Interviewer: What surface of the target does this binder cover?

Designer: The target is a phage ABA sandwich domain-containing protein from Bacteroidota. The binder, a nanobody, covers several strands, a short helix and the loop after it, where acidic side chains mingle with aromatic and other hydrophobic ones. Every structure and binding change here is a computational prediction rather than an observation.

Interviewer: The target sequence is MTKEERLKLSREPIIWTGDLLDDCTAEWAGLMLRAEWMDEEYWWWAVYDMVNNEETVDSSNEYESIFIGAAAARAKAESVAGAYLAKILTT

The starting nanobody is QVQLQESGGGLVQPGGSLRLSCAASGTIVNLGYMGWYRQAPGKERELVASIFKRGITRYAESVEGRFTISRDNVKNTLYLQMNSLKPEDTAMYYCRDPEHRSWGQGTQVTVSS

Predicted complex (target, then binder):
Amino acid sequence: MTKEERLKLSREPIIWTGDLLDDCTAEWAGLMLRAEWMDEEYWWWAVYDMVNNEETVDSSNEYESIFIGAAAARAKAESVAGAYLAKILTT
Amino acid sequence: QVQLQESGGGLVQPGGSLRLSCAASGTIVNLGYMGWYRQAPGKERELVASIFKRGITRYAESVEGRFTISRDNVKNTLYLQMNSLKPEDTAMYYCRDPEHRSWGQGTQVTVSS
Repeated sequence: MTKEERLKLSREPIIWTGDLLDDCTAEWAGLMLRAEWMDEEYWWWAVYDMVNNEETVDSSNEYESIFIGAAAARAKAESVAGAYLAKILTT
Repeated sequence: QVQLQESGGGLVQPGGSLRLSCAASGTIVNLGYMGWYRQAPGKERELVASIFKRGITRYAESVEGRFTISRDNVKNTLYLQMNSLKPEDTAMYYCRDPEHRSWGQGTQVTVSS
């Protein structure tokens, strides 16, 4: 997937699939975004670059802070994905 | 891919102890957040204990003070030390790695006199 193709896809909305209350995924502009329920109101999240050898862009694994809420975890993953893609497309 | 394999379950008397193991194998062995879950017949699966990448641990209230989660990063193995076992702890126990979407097949723990 080329940078031009990623730019075109990045203009599409991020669509989450799976179980929004347990384990859900979004594929967006060659990225994979994930959010998974851990316990109580705490959620694990991650962003991977599937074009770049499935490299981890960022995830909850790098923090010991906890995201409270399904929507908050998805929003964090989306923010990380957008910032990462913008960085890649300008280099 | 990461594969998980639980072991160490069995039949014990109330007040007894067991140590569960979850061996992780595959292409990537740098482990992040992982957890132990349990499910008794007719009940929902519940998170029992979890460990974060940097070693912070969390426990369900029902097991705090009795169970200890730990990890050996050389062997890539997650452990659950279960002490002072009660009949209520009877369940199938599973380990989970959300990053790799991996579940084991489970190991049965049965606490009865």

Numbering runs sequentially along each chain, with no antibody scheme. Substitutions are always in the binder, and each step is compared with the reference, the best design so far. Is Phe52 to Arg with Ile56 to Ser an upgrade?

Designer: Both are in CDR2, where Phe52 grazes the target's Tyr63 and Ile56 rests against its Glu64. Yes, the pair is a predicted upgrade and becomes the reference. Arg52 brushes the target loop from Tyr63 to Ile66, while Ser56 makes no steady contact. More polar residues may suit this acidic loop, but neither can be credited alone.

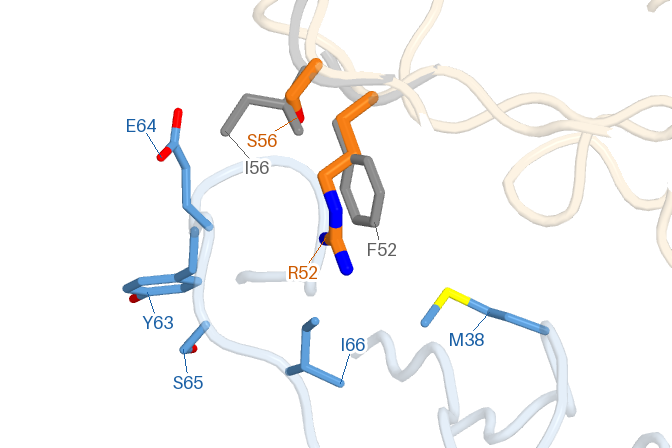
Phe52 to Arg and Ile56 to Ser near the target's Met38 and Tyr63 to Ile66, with old side chains gray, new ones orange and target residues blue. Only one of the repeated predictions is pictured each time, with dashes for its possible hydrogen bonds; the description keeps to bonds found in a majority of the models.

Interviewer: I'd like to know whether Arg54 to Leu is expected to keep, gain or lose binding.

Designer: Arg54, in CDR2, lies against the target's Glu64 and forms a salt bridge with it. The variant is likely to keep its binding, and the reference stays. Leu54 still leans on Glu64 and makes a backbone hydrogen bond to it, so the charge seems dispensable.

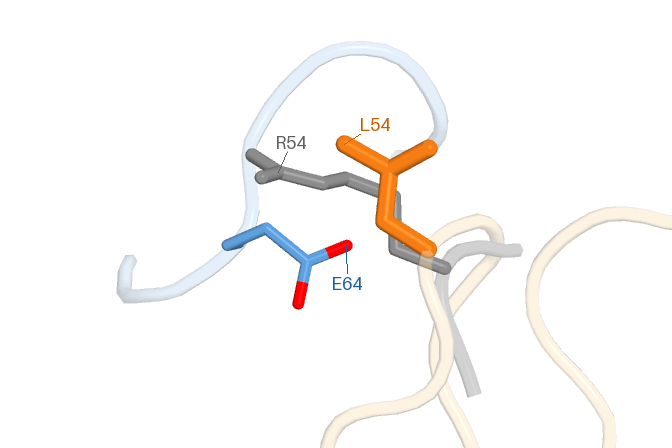
Arg54 to Leu beside the target's Glu64.

Interviewer: Do Tyr33 to His, Arg54 to Leu and Arg101 to Phe together improve binding, or are they a liability?

Designer: Tyr33, in CDR1, touches the target's Met38 and makes a backbone hydrogen bond to Asn61. Arg54 pairs with Glu64, while Arg101, in CDR3, hydrogen-bonds to the target's Thr25 and lies against Met32 and Arg34. The set is a large predicted liability and is dropped. No reliable complex emerges. Since Leu54 alone is neutral, suspicion falls on the other two.

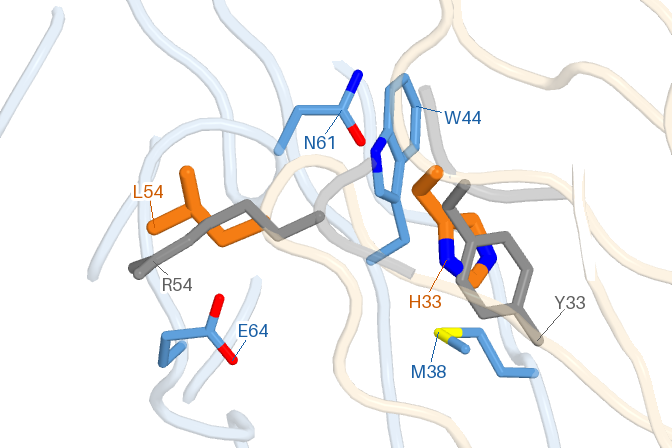
Tyr33 to His and Arg54 to Leu with the target's Met38, Trp44, Asn61 and Glu64.

Interviewer: Evaluate Pro98 to Val against the reference.

Designer: Pro98, in CDR3, sits against the target's Glu36 and Trp44, with a backbone hydrogen bond to Arg34. Valine probably underperforms the reference by a wide margin, so proline stays. The binding pose becomes uncertain. Proline restricts the backbone, and this version of the binder may depend on that stiffness.

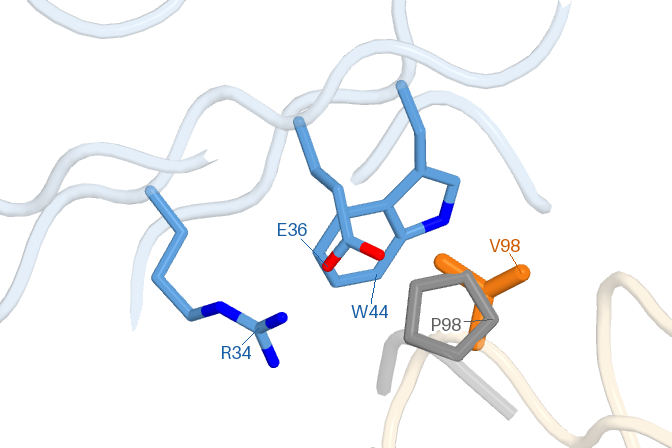
Pro98 to Val with the target's Arg34, Glu36 and Trp44.

Interviewer: Is Gly32 to Ala an upgrade?

Designer: Gly32, in CDR1, only skims the target's Asn61. No, it's a predicted downgrade, and glycine stays. The variant cannot be placed confidently on the target. Even a methyl group may crowd this spot, or the loop may need a backbone shape that glycine adopts most easily.

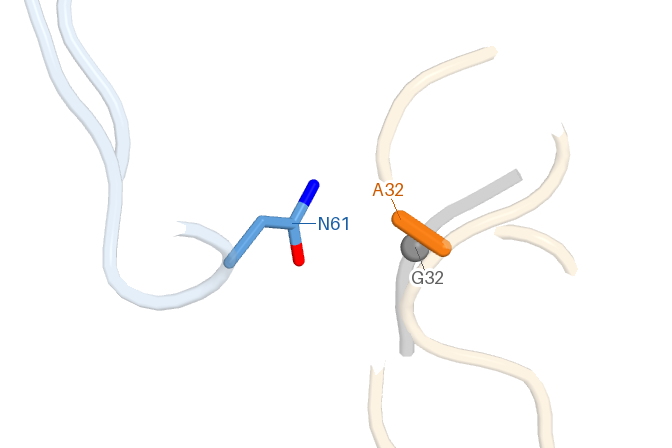
Gly32 to Ala beside the target's Asn61.

Interviewer: Would Tyr33 to Ile, Arg52 to Phe and Arg54 to Leu together keep, gain or lose binding?

Designer: Tyr33 meets the target's Met38 and Asn61, Arg52 brushes its loop, and Arg54 pairs with Glu64. This variant is likely to gain binding and becomes the reference. Ile33 keeps the backbone bond and lies against the target's Met38, Ser60 and Asn61. The restored Phe52 now settles onto Glu64, Ser65 and Ile66, and Leu54 holds Glu64 as it did alone. The binder's Leu47 also reaches Met38. Closer hydrophobic packing is a plausible cause, though the contributions cannot be separated.

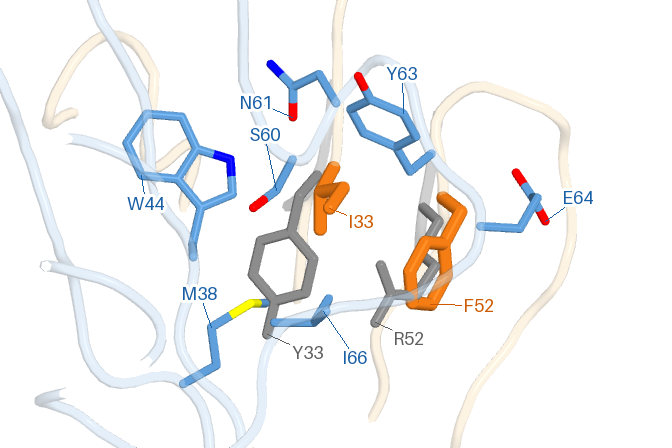
Tyr33 to Ile and Arg52 to Phe with the target's Met38, Trp44, Ser60, Asn61, Tyr63, Glu64 and Ile66.

Interviewer: Does Arg96 to Thr with Glu99 to Asp improve binding, or is it a liability?

Designer: Both are in CDR3. Arg96 forms a salt bridge with the target's Glu36, though close to the like-charged Arg34. Glu99 lies against the target's Trp44 and hydrogen-bonds to Thr56, Asn61 and, through the backbone, Arg34. The pair is a predicted liability and is dropped. Thr96 has no stable contact, and Asp99 keeps only the backbone bond. Neighboring contacts rearrange too, with the binder's Pro98 leaving Trp44. The shorter side chains probably cannot reach their partners.

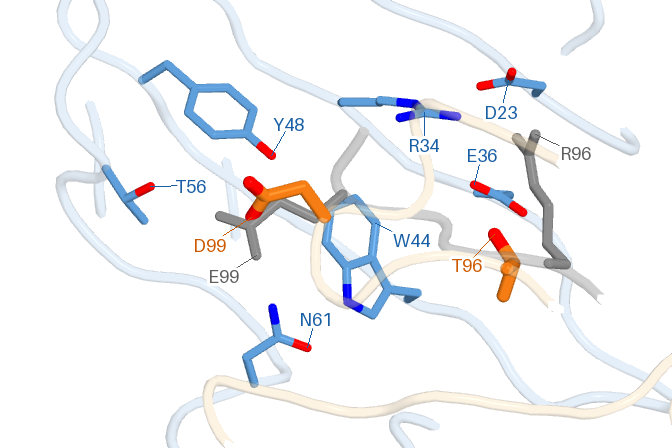
Arg96 to Thr and Glu99 to Asp with the target's Asp23, Arg34, Glu36, Trp44, Tyr48, Thr56 and Asn61.

Interviewer: How does Ser50 to Thr compare with the reference?

Designer: Ser50, in CDR2, has only glancing contact with the target's Met38. Threonine probably outperforms the reference and is carried forward. It merely grazes Met38 and Ile66, but its surroundings change. The binder's framework residues Tyr37 and Leu47 gain hydrogen bonds to the target's Met38 and Asp39, respectively, and Arg58 meets Ile66, although Glu99 loses its bond to the target's Thr56. The extra methyl may help seat this face of the nanobody.

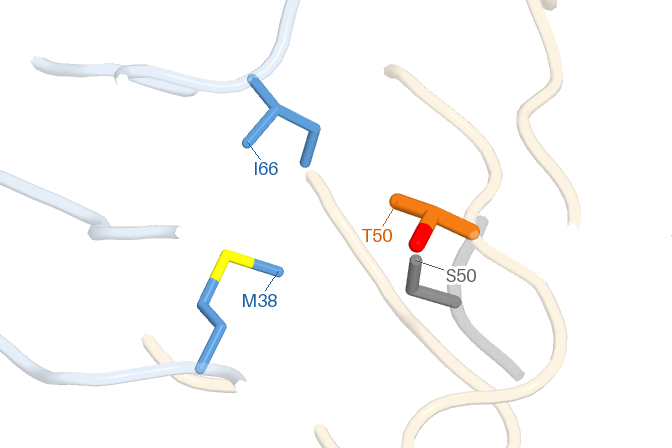
Ser50 to Thr with the target's Met38 and Ile66.

Interviewer: Is Phe52 to Leu an upgrade?

Designer: Phe52 covers the target's Glu64, Ser65 and Ile66. No, it's a large predicted downgrade, so the ring stays. Leu52 retains Glu64 and Ile66 but misses Ser65, and the contacts that Tyr37, Leu47 and Arg58 have just gained disappear. Hydrophobicity alone seems insufficient; the broad, flat ring may brace the surrounding interface.

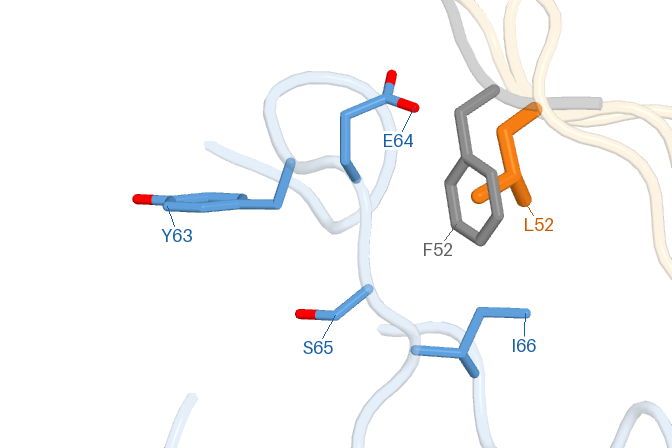
Phe52 to Leu with the target's Tyr63, Glu64, Ser65 and Ile66.

Interviewer: Are Ser56 to Asn, Arg96 to Asn and Glu99 to Asp together expected to keep, gain or lose binding?

Designer: Ser56 now hydrogen-bonds to the target's Glu64, and Arg96 pairs with Glu36. Glu99 touches Trp44 and bonds to Arg34, Tyr48 and Asn61. The variant is likely to lose binding and is set aside. Asn56 still bonds to Glu64, without the backbone bond, and this time Asp99 keeps all of glutamate's partners. Asn96 hardly reaches Glu36, and the binder's Tyr37 and Arg58 lose their hold on Met38 and Ile66. The missing salt bridge is a suspect, but no variant isolates it.

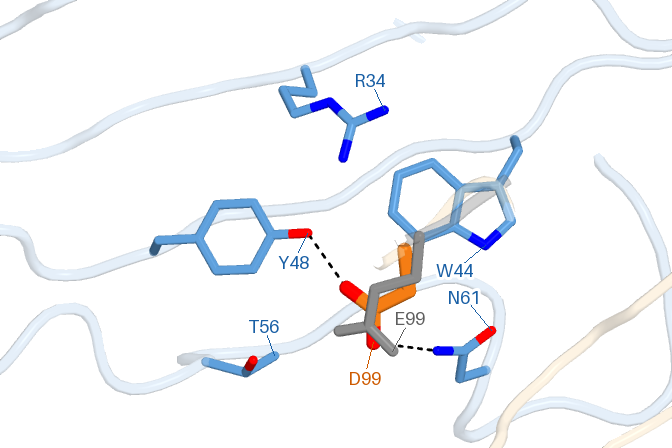
Glu99 to Asp with the target's Arg34, Trp44, Tyr48, Thr56 and Asn61.

Interviewer: Does Phe52 to Lys improve binding, or is it a liability?

Designer: The ring again starts out across the target's Glu64, Ser65 and Ile66. Lysine is a large predicted liability and is not kept. It touches the target's Tyr42, Glu64 and Ile66 and bonds to the Tyr63 backbone, while the binder's Arg58 gains a salt bridge with Asp39. However, Ile33 shifts from Ser60 and Asn61 toward Met38, and Leu47 loses its bond to Asp39. The new polar contacts apparently do not compensate for the altered fit.

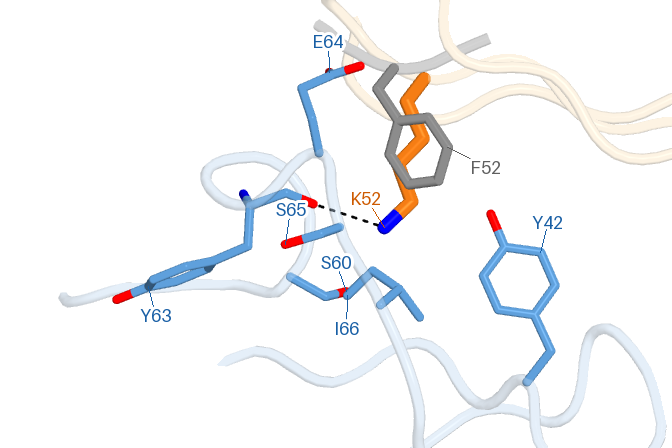
Phe52 to Lys with the target's Tyr42, Ser60 and Tyr63 to Ile66.

Interviewer: Evaluate Gly32 to Asn against the reference.

Designer: Gly32 still just brushes the target's Asn61. Asparagine probably underperforms the reference, so glycine remains. Asn32 presses against Asn61 and hydrogen-bonds to it, and CDR3 picks up contacts with the target's Met38 and Tyr48. But Ile33 loses contact with the target's Trp44, and both framework hydrogen bonds go. Accommodating a side chain here may displace the binder.

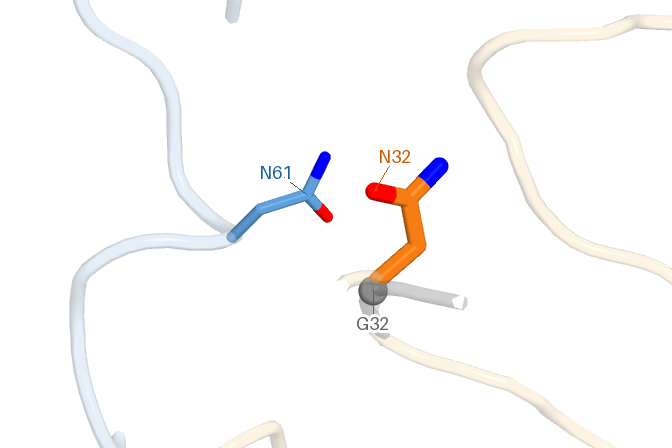
Gly32 to Asn beside the target's Asn61.

Interviewer: Is Pro98 to Val an upgrade in the present reference?

Designer: Here Pro98 rests on the target's Trp44, with its backbone bond to Arg34. Yes, it's a predicted upgrade, and it is carried forward. Val98 gives up that bond but nestles against both Met38 and Trp44. The binder's Arg96 gains a bond to the target's Trp37 backbone and moves clear of Arg34, while Arg101 gains a salt bridge with Glu36. Positions 33, 50, 52 and 54 have changed since valine fared so poorly, so its value seems to depend on its surroundings.

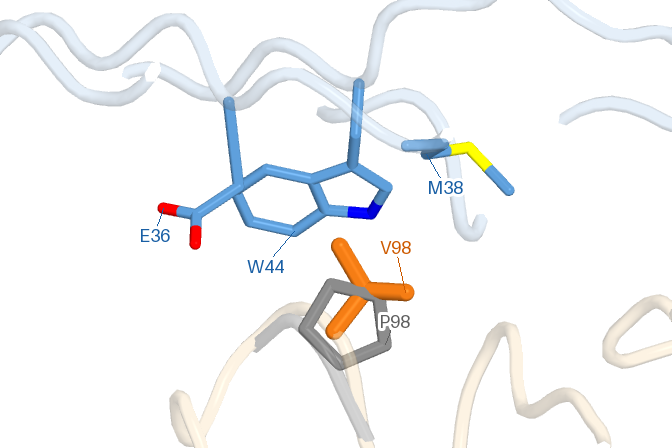
Pro98 to Val with the target's Glu36, Met38 and Trp44.

Interviewer: Would Ile33 to Tyr, Val98 to Pro and Arg101 to Gly together keep, gain or lose binding?

Designer: Ile33 contacts the target's Trp44, Ser60 and Asn61, Val98 covers Met38 and Trp44, and Arg101 forms salt bridges with Asp23 and Glu36. The variant is likely to lose a great deal of binding and is discarded. No dependable pose is found. It changes both residues flanking Trp44 and removes a charged partner, so the cause may be shared.

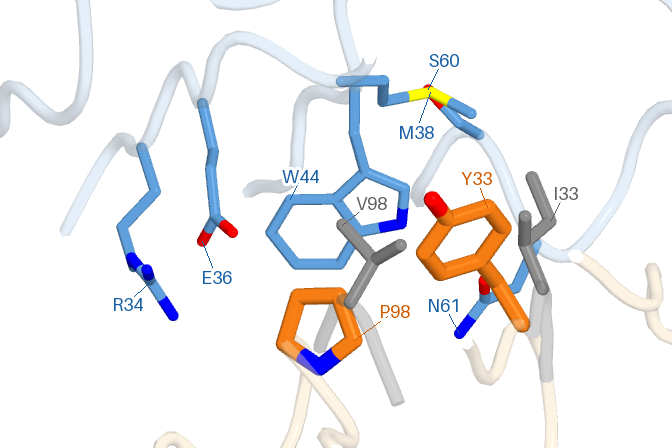
Ile33 to Tyr and Val98 to Pro with the target's Arg34, Glu36, Met38, Trp44, Ser60 and Asn61.

Interviewer: Does Arg58 to Trp with Glu99 to Trp improve binding, or is it a liability?

Designer: Arg58, in CDR2, lies against the target's Tyr42 and Ile66 and hydrogen-bonds to Tyr42. Glu99 keeps its contacts with Arg34, Trp44, Tyr48 and Asn61. The pair is a severe predicted liability and is dropped. The model cannot settle on a complex. Two bulky rings may not fit, and tryptophan cannot accept hydrogen bonds as glutamate does.

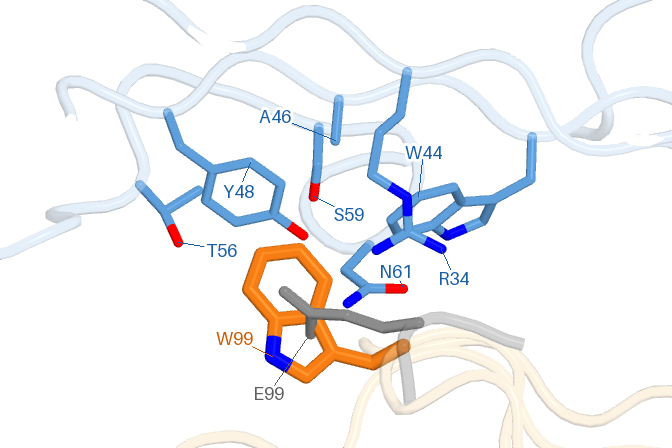
Glu99 to Trp, laid onto the earlier design's pose, with the target's Arg34, Trp44, Ala46, Tyr48, Thr56, Ser59 and Asn61.

Interviewer: How does Arg58 to Met compare with the reference?

Designer: Arg58 starts with that same hold on the target's Tyr42 and Ile66. Methionine probably outperforms the reference and replaces it. Met58 keeps both packing partners without the hydrogen bond, and the binder's Lys53 and Gly55 gain backbone bonds to the target's Glu64. A flexible, uncharged chain may suit this hydrophobic patch and let CDR2 settle closer.

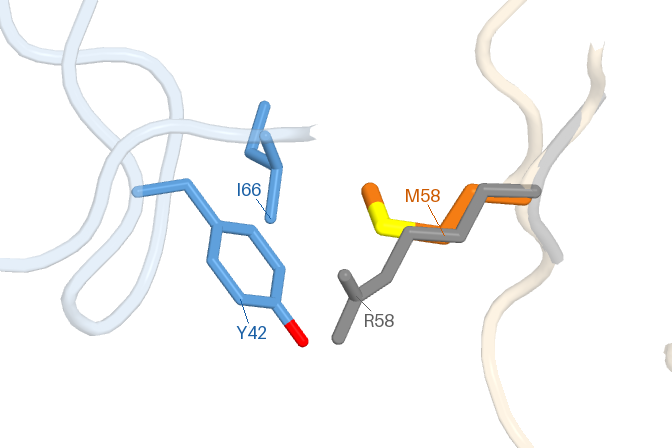
Arg58 to Met with the target's Tyr42 and Ile66.

Interviewer: Is Glu99 to Met an upgrade?

Designer: Glu99 lies along the target's Trp44, bonding to Tyr48 and Asn61 and, through the backbone, to Arg34. No, it's a large predicted downgrade, and glutamate stays. No trustworthy pose remains. Methionine has similar reach but no carboxylate, which suggests that the polar end matters.

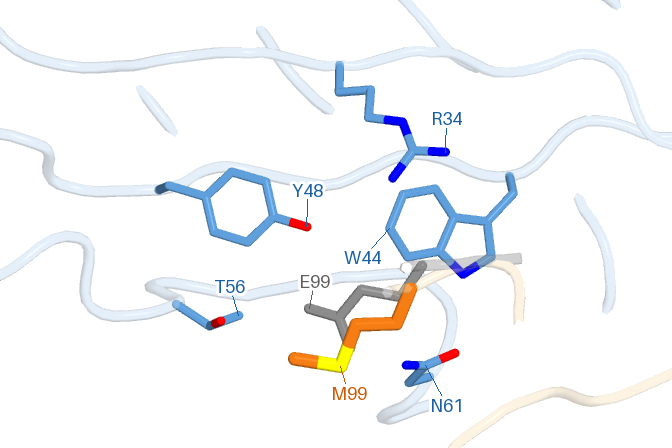
Glu99 to Met with the target's Arg34, Trp44, Tyr48, Thr56 and Asn61.

Interviewer: Is Gly32 to Val expected to keep, gain or lose binding?

Designer: Gly32 remains in faint contact with the target's Asn61. The variant is likely to lose binding heavily and is not kept. Val32 presses on Asn61, but Ile33 comes away from the target's Trp44 and Gly55 loses its bond to Glu64. As with alanine and asparagine, a side chain here seems to disturb the fit.

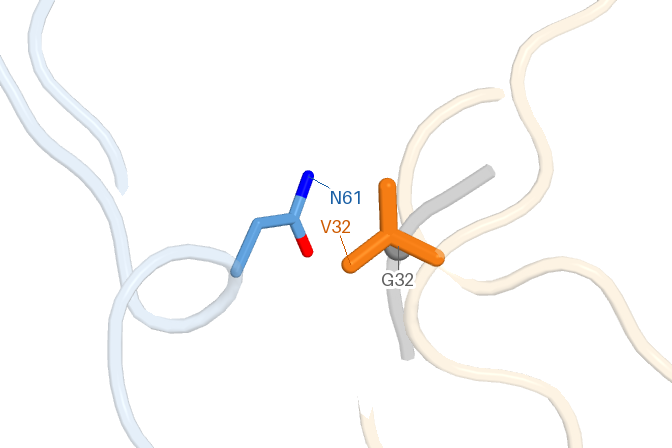
Gly32 to Val beside the target's Asn61.

Interviewer: Which design is best overall?

Designer: The one completed by Arg58 to Met, which also carries Tyr33 to Ile, Ser50 to Thr, Arg54 to Leu, Ile56 to Ser and Pro98 to Val. It is predicted to bind far better than the starting nanobody, with a confidently modelled interface.

Its sequence is QVQLQESGGGLVQPGGSLRLSCAASGTIVNLGIMGWYRQAPGKERELVATIFKLGSTMYAESVEGRFTISRDNVKNTLYLQMNSLKPEDTAMYYCRDVEHRSWGQGTQVTVSS

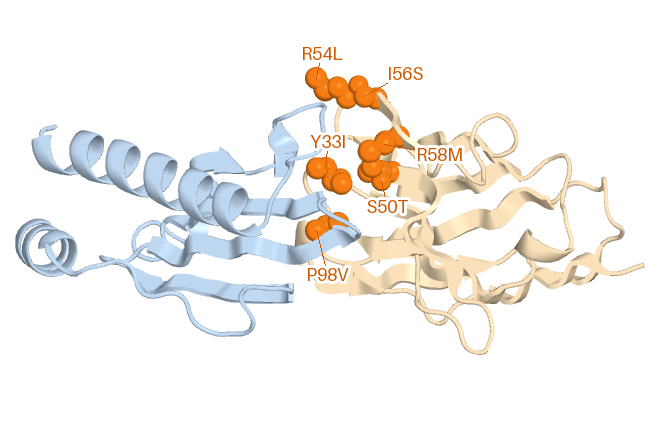
The final complex, with the target pale blue, the binder pale orange and side chains that differ from the start as orange spheres.

Interviewer: What does this target want from a binder?

Designer: The predictions favor compact hydrophobic side chains around the target's Trp44 and Met38, supplied by Ile33 and, in the later background, Val98. They favor the Phe52 ring across the target's Glu64 to Ile66, Met58 against Tyr42 and Ile66, and Thr50 nearby. The target's Glu64 takes hydrogen bonds from binder residues 53 to 56, with no need for a charge at 54, while Tyr37 and Leu47 bond to the target's Met38 and Asp39.

Elsewhere, charged side chains appear useful. Glu99 bonds to the target's Tyr48 and Asn61, and Lys53 pairs with Glu62. Arg96 and Arg101 pair with Glu36, though neither is ever changed alone.

The predictions argue against adding a side chain at binder position 32, putting leucine or lysine at 52, making 99 hydrophobic, or shortening 96 and 99 together. They also warn against prizing a new local contact when it loosens the rest of the interface.